Reading a Tetratricopeptide Repeat Surface, One Substitution at a Time

Let's start with a tryptophan. It sits on a helix of our target, a tetratricopeptide repeat-containing protein from Solimonas, with a glutamate close by and a proline-methionine pair a few residues before it. Proteins of this family stack pairs of helices into scaffolds that often hold other proteins. Our question is what a small designed protein should place against this surface.

Target sequence: MKRCVDDRLLPLLCAVLLSACSTPPLRSDAPPRAAAPQAATPASPAAGSTMAAAQTRFEAALKLMQDGQREAAVAALQALCRDYPQFSGPYTDLGILYSKMQRRDAAIASFAQALQRNPDNVVALNYLGGLYREAGDYTRAEQAYQQAQRVRRDYAPSYLNLAILYELSLHRPQQALSQYRLYQQYAGAQAQPMVTVWIKEIELAGAAPSNRVVAGAGP

The binder is a minibinder of 93 residues, and this is the first parent sequence.

Starting binder sequence: MDELIKELKELFGDDIDEDFLEELKNDDDISEEDLEELIEKLREAKEKGEDNSYFVMKILSENPKIYKKQREYYKKHPNSFENSKSSYENFLI

This is the structural model for those sequences.
């Protein structure tokens, strides 16, 4: 994204004030704000109790997800998105549900909506990175995982996913090892035990001559 | 084969993805003996109190044929179910 650098060389006289006439609508890629149809903007005097009601509905939707009632959970989350359009959480969980239902385009749209509300939603970034990887857009996958790490340095899932991207999609085993080790550090006792084996496989392939090609050293 | 997969789902379905169990069922290289040994090891670990997801995944990886499938499946589906709790905590953000 280097466009604006050259435009700023219009220098001195006109760029300053003529651009002021146009005014920087360069924020046109910014989220809109015009007449956004905010469904249930909470009534001002009940903001605290409105928040509690939204929380209760969200917990009920999460229960439906946990119980495997996917269509009911979708309906509940869609209603939350309509009634509380400012919150990123319902859009995130809707994206997760659509991913599990193998509805890729709907999942991507939902995570994009979550990130419009909260660009720092590490869960949405992590899942979106996975969808980009599956689509073969490894650049956007890497960027999404790295952004999740910048927002929350100890968010272990992004390190696991980035490690797999480096190993299998980008064929960068040393970068993969670094990410797998950070995953283990941040996940601690919750780390997937097979990752220890995956690390050893990569280390052995890097240390071994060609005769170690057998052990699924893959590419 | 169907009965062994059903037993794994009933006893360890919270720790092992059902889609992964279907892949084990459909793999010609994985025998009923492999699954019987797996179930026996999982039951023994459960009796010792070693029945959390860590030990289940570790025991799965001890059979080379099952480990090969485990590696392929989980590298293809790396998203963690731990993220659902994180999602709940981020509702208002």
């Amino acid at each position: 994204m280097k466009r604006c650098v050259d435009d700023r060389l219009l220098p001195l006289l006109c760029a300053v004030l003529l651009s002021a006439c146009s005014t920087p609508p360069l924020r046109s890629d910014a989220p809109p704000r015009a007449a956004a149809p905010q469904a249930a903007t909470p009534a001002s005097p009940a903001a605290g109790s409105t928040m509690a009601a939204a929380q209760t509905r969200f917990e009920a939707a999460l229960k439906l997800m946990q119980d495997g009632q996917r269509e009911a959970a979708v309906a509940a989350l869609q209603a939350l998105c309509r009634d509380y359009p400012q919150f990123s959480g319902p859009y995130t969980d809707l994206g997760i549900l659509y991913s599990k239902m193998q509805r890729r385009d709907a999942a991507i749209a939902s995570f994009a909506q979550a990130l419009q509300r909260n660009p720092d939603n590490v869960v949405a970034l992590n899942y979106l990175g996975g969808l980009y990887r599956e689509a073969g857009d490894y650049t956007r996958a890497e960027q999404a995982y790295q952004q999740a790490q910048r927002v929350r340095r100890d968010y272990a899932p992004s390190y696991l996913n980035l490690a797999i991207l480096y190993e299998l999609s980008l064929h960068r085993p040393q970068q993969a090892l670094s990410q797998y080790r950070l995953y283990q550090q941040y996940a601690g006792a919750q780390a997937q035990p097979m990752v220890t084996v995956w690390i050893k496989e990569i280390e052995l392939a890097g240390a071994a001559p060609s005769n170690r090609v057998v052990a699924g050293a893959g590419p | 084969m169907d009965e062994l997969i059903k037993e794994l789902k009933e006893l360890f379905g919270d720790d092992i993805d059902e889609d992964f169990l279907e892949e084990l069922k459909n793999d010609d290289d994985i025998s009923e003996e492999d699954l019987e040994e797996l179930i026996e090891k999982l039951r023994e670990a459960k009796e010792k109190g070693e029945d959390n997801s860590y030990f289940v995944m570790k025991i799965l990886s001890e059979n080379p044929k099952i480990y090969k499938k485990q590696r392929e499946y989980y590298k293809k589906h790396p998203n963690s179910f731990e993220n659902s709790k994180s999602s709940y905590e981020n509702f208002l953000i």

Everything here, structures and binding effects alike, is calculated; nothing has been measured. Before each result, pause and make your own guess.

That tryptophan is the target's Trp198. In the parent sequence, the binder's Tyr67 and Arg71 lie against it, and both also reach the target's Glu201. Binder residues Tyr54 and Met57 cover the target's Pro193. At the other end, binder residues Phe91 and Leu92 meet a greasy patch around the target's Phe58 and Phe87.

The first variant carries Y67S + Y74F + N79I + N83W. Tyr67 packs against the target's Val197, Trp198 and Glu201 and hydrogen-bonds to Glu201. Tyr74 only grazes Ile164 and Trp198, Asn79 packs on Tyr127 and hydrogen-bonds to Asn161, and Asn83 has no steady contact. The variant is predicted to bind far worse, and the model finds no placement it trusts. The parent sequence stays. Y67S and N79I both remove side chains that were well engaged, which may be part of the cause, but four substitutions share the blame.

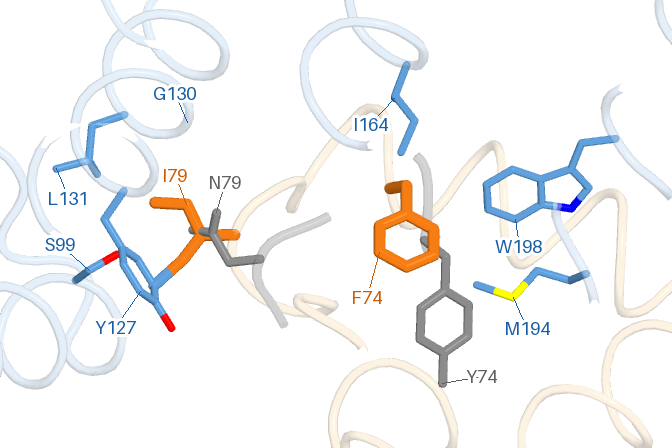
Close-up of N79I and Y74F, with the old side chains gray, the new ones orange and the target's residues blue, including Tyr127, Ile164 and Trp198. The close-ups each come from a single predicted structure, whose polar contacts are dashed; the description keeps to bonds found in a majority of the models.

Next comes R71E + P78L + F91Y. Arg71 packs on the target's Trp198 and forms a salt bridge with Glu201. Pro78 touches Asn161 and Ile164, and Phe91 packs among Ala54, Phe58, Phe87 and Pro90. This variant ranks far worse than the parent sequence, which is kept, and again no reliable pose emerges. R71E would set a negative charge near the target's own Glu201, a likely source of repulsion, though the other two changes can't be cleared.

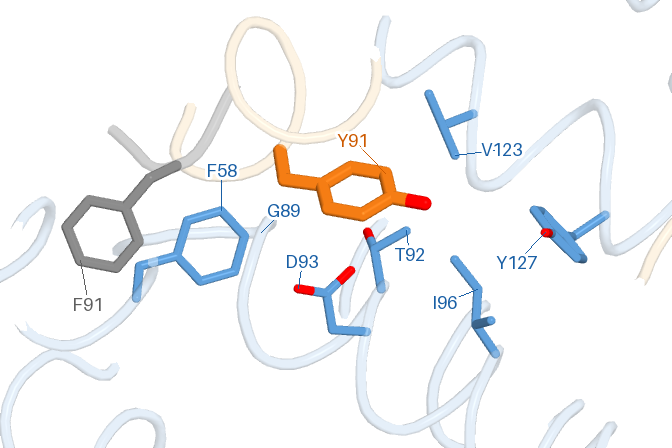
Close-up of F91Y, with the target's Phe58, Gly89, Asp93 and Tyr127 among the residues drawn.

The third variant is Y54W + K76R + N83S + S87D. Tyr54 packs on the target's Pro193, Lys76 makes a hydrogen bond from its backbone to Arg133, Asn83 touches nothing steadily, and Ser87 hydrogen-bonds to Asp93. The predicted effect is strongly negative, with no dependable placement, so the parent sequence is unchanged. One plausible contributor is S87D, which would bring an acid up to the target's acidic Asp93.

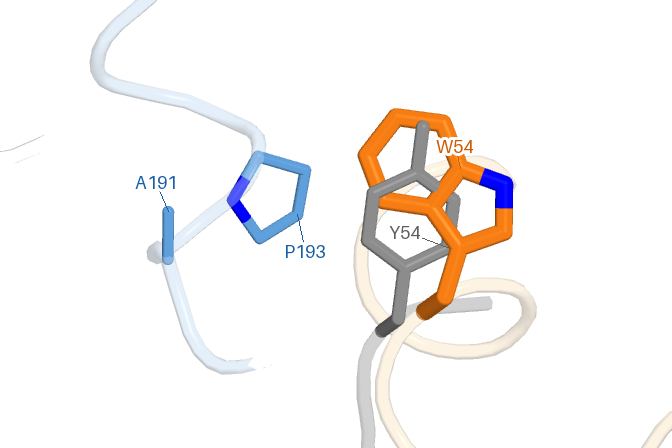
Close-up of Y54W, with the variant laid onto the earlier design's pose and the target's Ala191 and Pro193 drawn.

Now a single substitution, Y74Q. Tyr74 makes only light contact with the target's Ile164 and Trp198. Even so, the variant scores far below the parent sequence, which remains in place, and the model can't settle the complex. The slight contacts of the old tyrosine don't explain so large a drop.

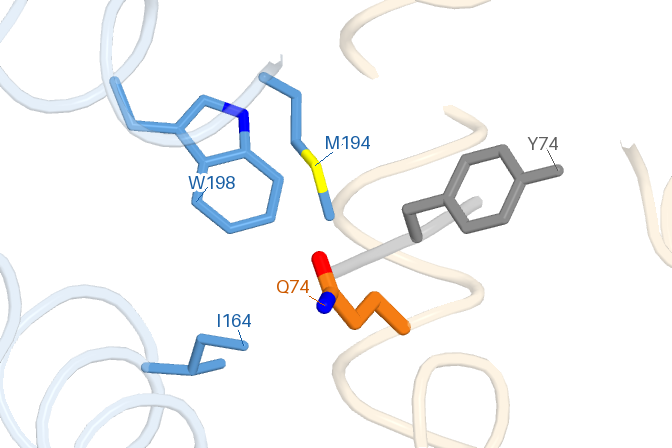
Close-up of Y74Q, with the target's Ile164, Met194 and Trp198 drawn.

Another single substitution follows: K75E. Lys75 forms a salt bridge with the target's Glu167 and packs on Leu168 and Trp198. Predicted affinity decreases, and the parent sequence stands. Here there is a pose to inspect, and it has shifted. Glu75 now pairs with the target's Arg133, packs on Arg133 and Asn161, and hydrogen-bonds to Tyr145, but it also sits near Glu134, which has the same charge. Elsewhere, the binder's Tyr67 loses its packing on Val197 and Trp198. The new salt bridge probably doesn't repay those losses.

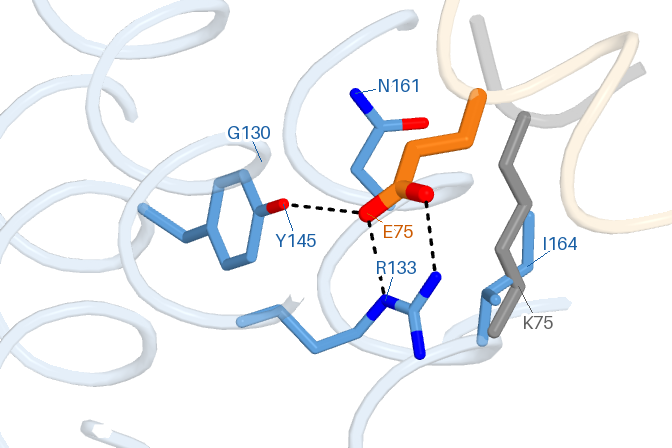
Close-up of K75E, with the old binder laid onto the new pose and the target's Arg133, Tyr145 and Asn161 among the residues drawn.

The same two positions return in V56A + Y74Q + K75Y. Val56 has no steady target contact, Tyr74 still grazes Ile164 and Trp198, and Lys75 still holds Glu167. This variant is predicted to bind better, and it becomes the parent sequence. Gln74 now packs on Ile164 and Trp198. Tyr75 packs on Arg133 and Leu168 and hydrogen-bonds to Arg133 and Ser169. The pose shifts, bringing the binder's Asp15 and Ser53 onto Pro193. A tyrosine can offer both an aromatic face and a polar group, which may suit this mixed spot, but the three substitutions arrive together and the credit can't be divided.

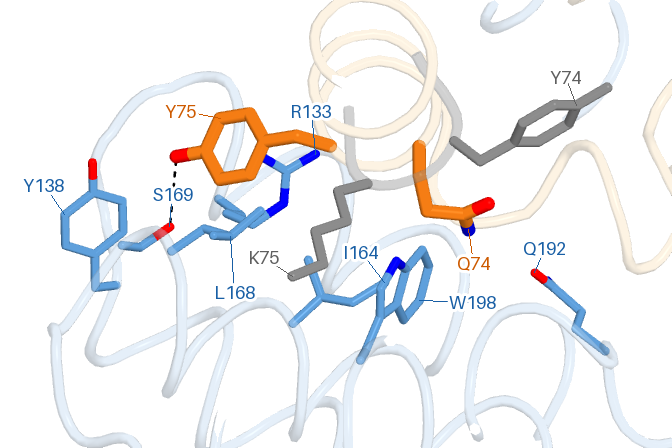
Close-up of K75Y and Y74Q, with the target's Arg133, Ile164, Leu168, Ser169 and Trp198 among the residues drawn.

From this new parent sequence comes Q74R + S87R + F91I + I93A. Gln74 packs on the target's Ile164 and Trp198, Ser87 now lacks a steady contact, Phe91 lightly touches Phe58 and Gly89, and Ile93 packs on Met51 and Phe87. The variant ranks far worse, without a credible pose, and the parent sequence holds. I93A shrinks a greasy side chain that was covering greasy neighbors, a possible part of the loss among four changes.

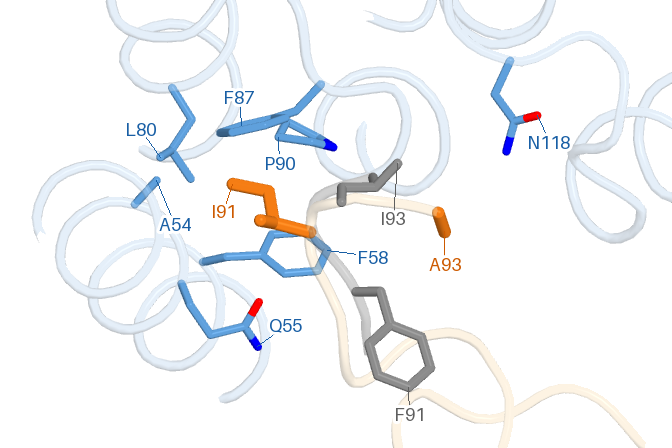
Close-up of F91I and I93A, with the target's Ala54, Phe58, Phe87 and Pro90 among the residues drawn.

Consider S53I alone. Ser53 is a small residue on the binder's fourth helix, packed against the target's Pro193. The predicted effect is negative, and large: the interface can no longer be modelled with confidence. The parent sequence remains. Isoleucine is much bulkier than serine, so crowding at Pro193 is a reasonable suspicion, though there is no trusted pose to confirm it.

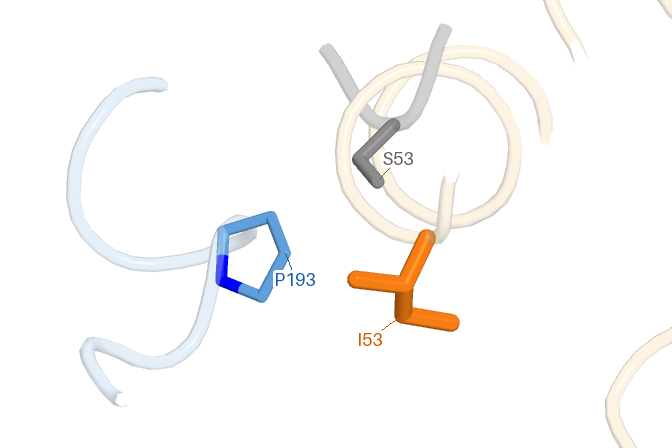
Close-up of S53I, with the target's Pro193 drawn.

The next variant combines R71A + Y88R + F91I. Arg71 now forms its salt bridge with the target's Glu167 and packs on Leu168 and Trp198. Tyr88 packs on Leu62 and Asp93, and Phe91 still only brushes Phe58 and Gly89. Predicted affinity decreases sharply, no firm placement appears, and the parent sequence is retained. R71A removes the charge that answers Glu167, which probably hurts, but it isn't tested by itself.

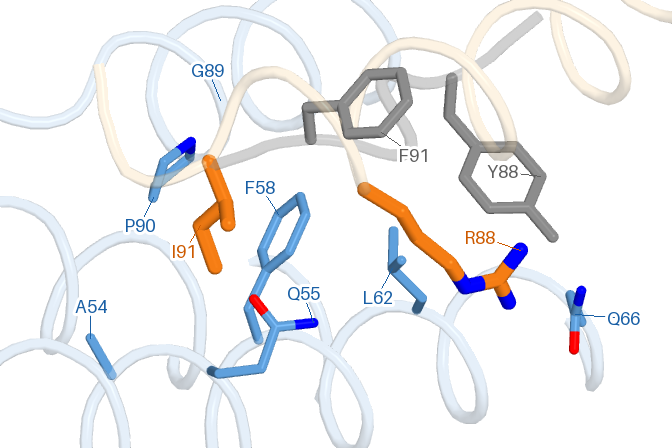
Close-up of F91I and Y88R, with the target's Phe58, Leu62, Gly89 and Pro90 among the residues drawn.

Then we have Y54D + K76E + E82Q + L92W. Tyr54 packs on the target's Thr196, Val197 and Lys200, Lys76 lightly touches Arg133, and Glu82 packs on Pro157. Leu92 nestles among Ala54, Gln55, Phe58, Phe87 and Pro90, with backbone hydrogen bonds to Ser88 and Gly89. The variant scores far below the parent sequence, which carries on, and its pose can't be trusted. Tryptophan is much larger than leucine and may overfill that greasy patch, one candidate among four.

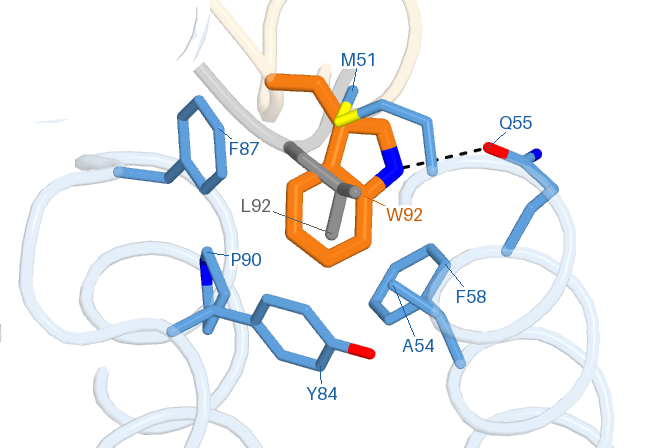
Close-up of L92W, with the target's Met51, Ala54, Phe58, Phe87 and Pro90 among the residues drawn.

M57L + R71H + N79H + I93L comes next. Met57 packs on the target's Pro193 and Met194, and Arg71 holds Glu167. Asn79 hydrogen-bonds to Asn126 and Asn161 while packing on Tyr127, and Ile93 covers Met51 and Phe87. The variant is predicted to bind far worse, so the parent sequence stays. The binder now adopts a different pose. Leu57 keeps the methionine's contacts, and His71 still reaches Glu167 and Trp198, but His79 touches nothing steadily and Leu93 barely meets Phe87. The lost contacts at 79 and 93 fit the result without proving which matters more.

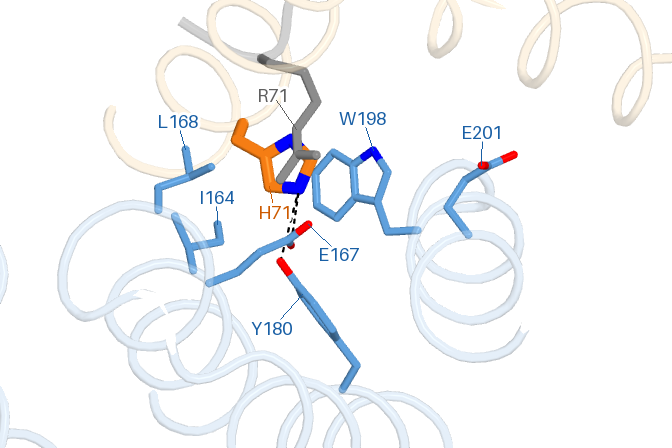
Close-up of R71H, with the target's Ile164, Glu167, Leu168, Tyr180, Trp198 and Glu201 drawn.

A quieter position: S80A, on the sixth helix. Ser80 has no steady contact with the target. The variant ranks better than its parent and takes over as the parent sequence. Ala80 touches nothing either. The pose shifts slightly around it, though, and the binder's Gln74 gains a hydrogen bond to the target's Gln192 while Phe81 packs on Pro193. Those gains may account for the improvement, but how residue 80 brings them about isn't visible in the contacts.

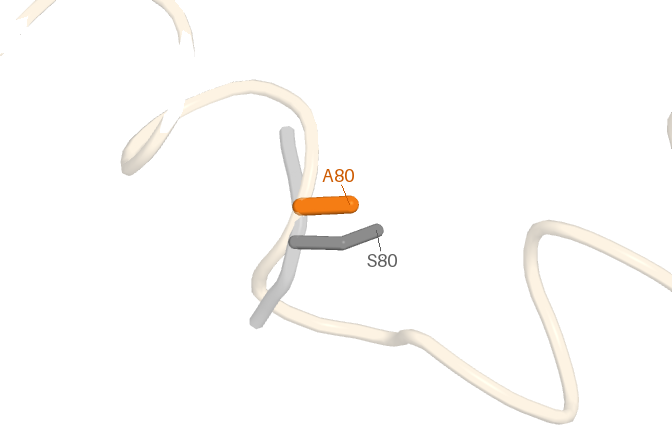
Close-up of S80A, where no target residue is close enough to be drawn.

The following variant is F55D + K68E + E89L + F91Y. Phe55, Lys68 and Glu89 have no steady target contact, and Phe91 just touches Phe58 and Gly89. The predicted effect is positive, and all four substitutions enter the parent sequence. The first three positions remain out of contact. Tyr91 keeps its light touches and adds one to the target's Arg152. That small change hardly explains the gain, and the four can't be separated.

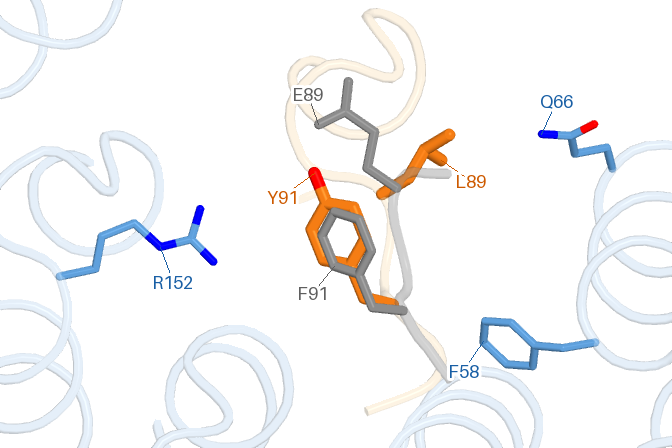
Close-up of F91Y and E89L, with the target's Phe58, Gln66 and Arg152 drawn.

E82Q now appears alone. Glu82 packs on the target's Pro157 and hydrogen-bonds to Tyr183. The variant ranks far worse, leaving the parent sequence as it was. Gln82 still packs on Pro157, but the bond to Tyr183 is gone. So are Gln74's bond to Gln192, Phe81's packing on Pro193 and a bond from the binder's Asn90 to Asp93. Glutamine is close to glutamate in size but has no charge, so the acid itself seems to matter here.

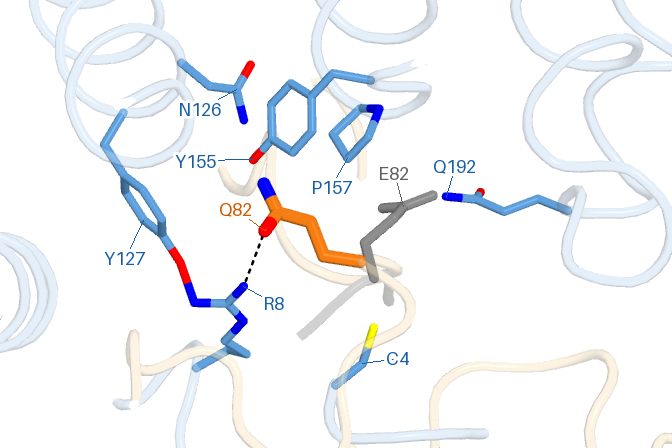
Close-up of E82Q, with the target's Asn126, Tyr127, Tyr155, Pro157 and Gln192 among the residues drawn.

Q74E is the mirror image, a neutral side chain made acidic. Gln74 packs on the target's Ile164 and Trp198 and hydrogen-bonds to Gln192. Predicted affinity decreases by a wide margin, the complex loses its reliable pose, and the parent sequence persists. A negative charge against the greasy Ile164 and Trp198 is probably costly.

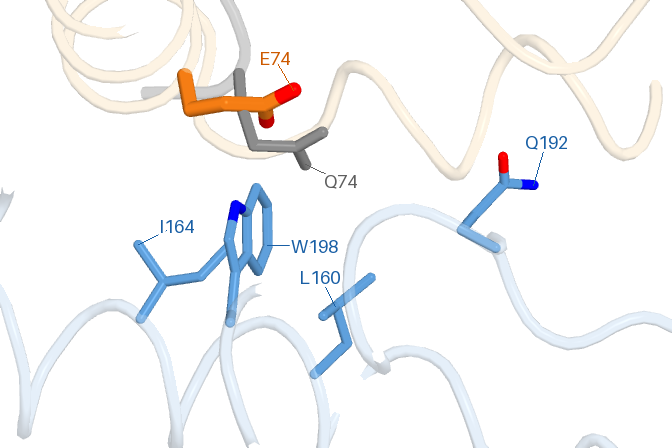
Close-up of Q74E, with the target's Leu160, Ile164, Gln192 and Trp198 drawn.

Consider, too, P78S + N79E + L92V. Pro78 lightly touches the target's Arg133, Leu160 and Asn161. Asn79 bonds to Asn126 and Asn161 and packs on Tyr127, and Leu92 fills the patch around Phe58 and Phe87. The variant is predicted to bind far worse, and the parent sequence is not replaced. Glu79 keeps Tyr127 but loses both hydrogen bonds. Val92 keeps only Phe87, and its smaller side chain probably covers the patch less well. The pose also shifts, so the damage may be shared.

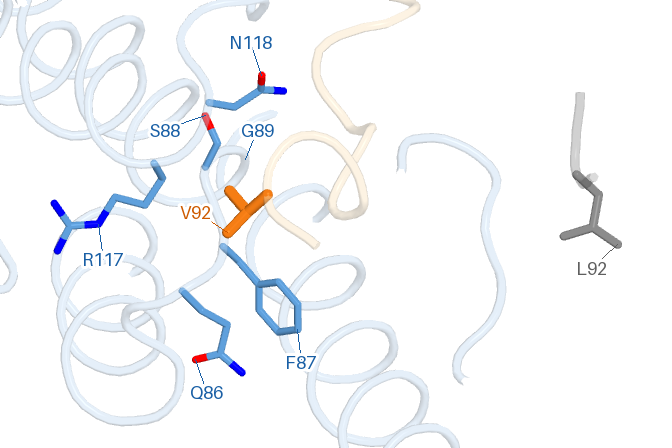
Close-up of L92V, with the old binder laid onto the new pose and the target's Phe87, Ser88, Gly89 and Asn118 among the residues drawn.

The parent sequence left standing is therefore the best design overall. It carries F55D, V56A, K68E, Y74Q, K75Y, S80A, E89L and F91Y, and it is predicted to bind far better than the starting design.

Final binder sequence: MDELIKELKELFGDDIDEDFLEELKNDDDISEEDLEELIEKLREAKEKGEDNSYDAMKILSENPKIYEKQREYQYKHPNAFENSKSSYLNYLI

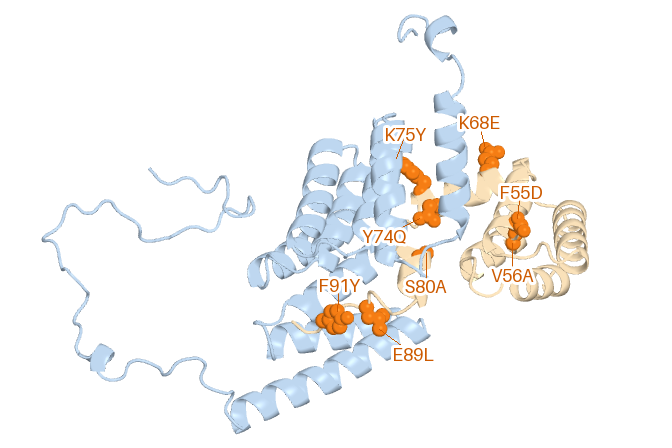
The whole final complex, with the target pale blue, the binder pale orange and the side chains that differ from the start shown as orange spheres.

So what does this target want from a binder? Around Trp198, the predictions favor an aromatic residue at 67 and a positive charge at 71, facing Glu167 and Glu201. Every replacement tried at either position falls in a losing group. Position 74 favors neutral glutamine in the final setting, since glutamate alone is strongly disfavored. Yet Y74Q fails alone in the starting design, so its value depends on its surroundings. At 75, tyrosine belongs to a winning group, while glutamate alone is worse than lysine.

Near Pro193, keep residue 53 small, and keep Tyr54 and Met57 as greasy cover. Asn79 suits its polar neighbors Asn126 and Asn161, and isoleucine, histidine and glutamate all appear in losing groups. Glu82 should stay acidic, a lesson backed by a single substitution. At the far end, Leu92 and Ile93 fit the greasy patch around Phe58 and Phe87, and the larger or smaller replacements tried all sit in losing groups.

Avoid acids beside Glu201 or Asp93, and bulk at Pro193. And don't ignore residues that never touch the target: S80A alone is predicted to help, even though the contacts don't show how.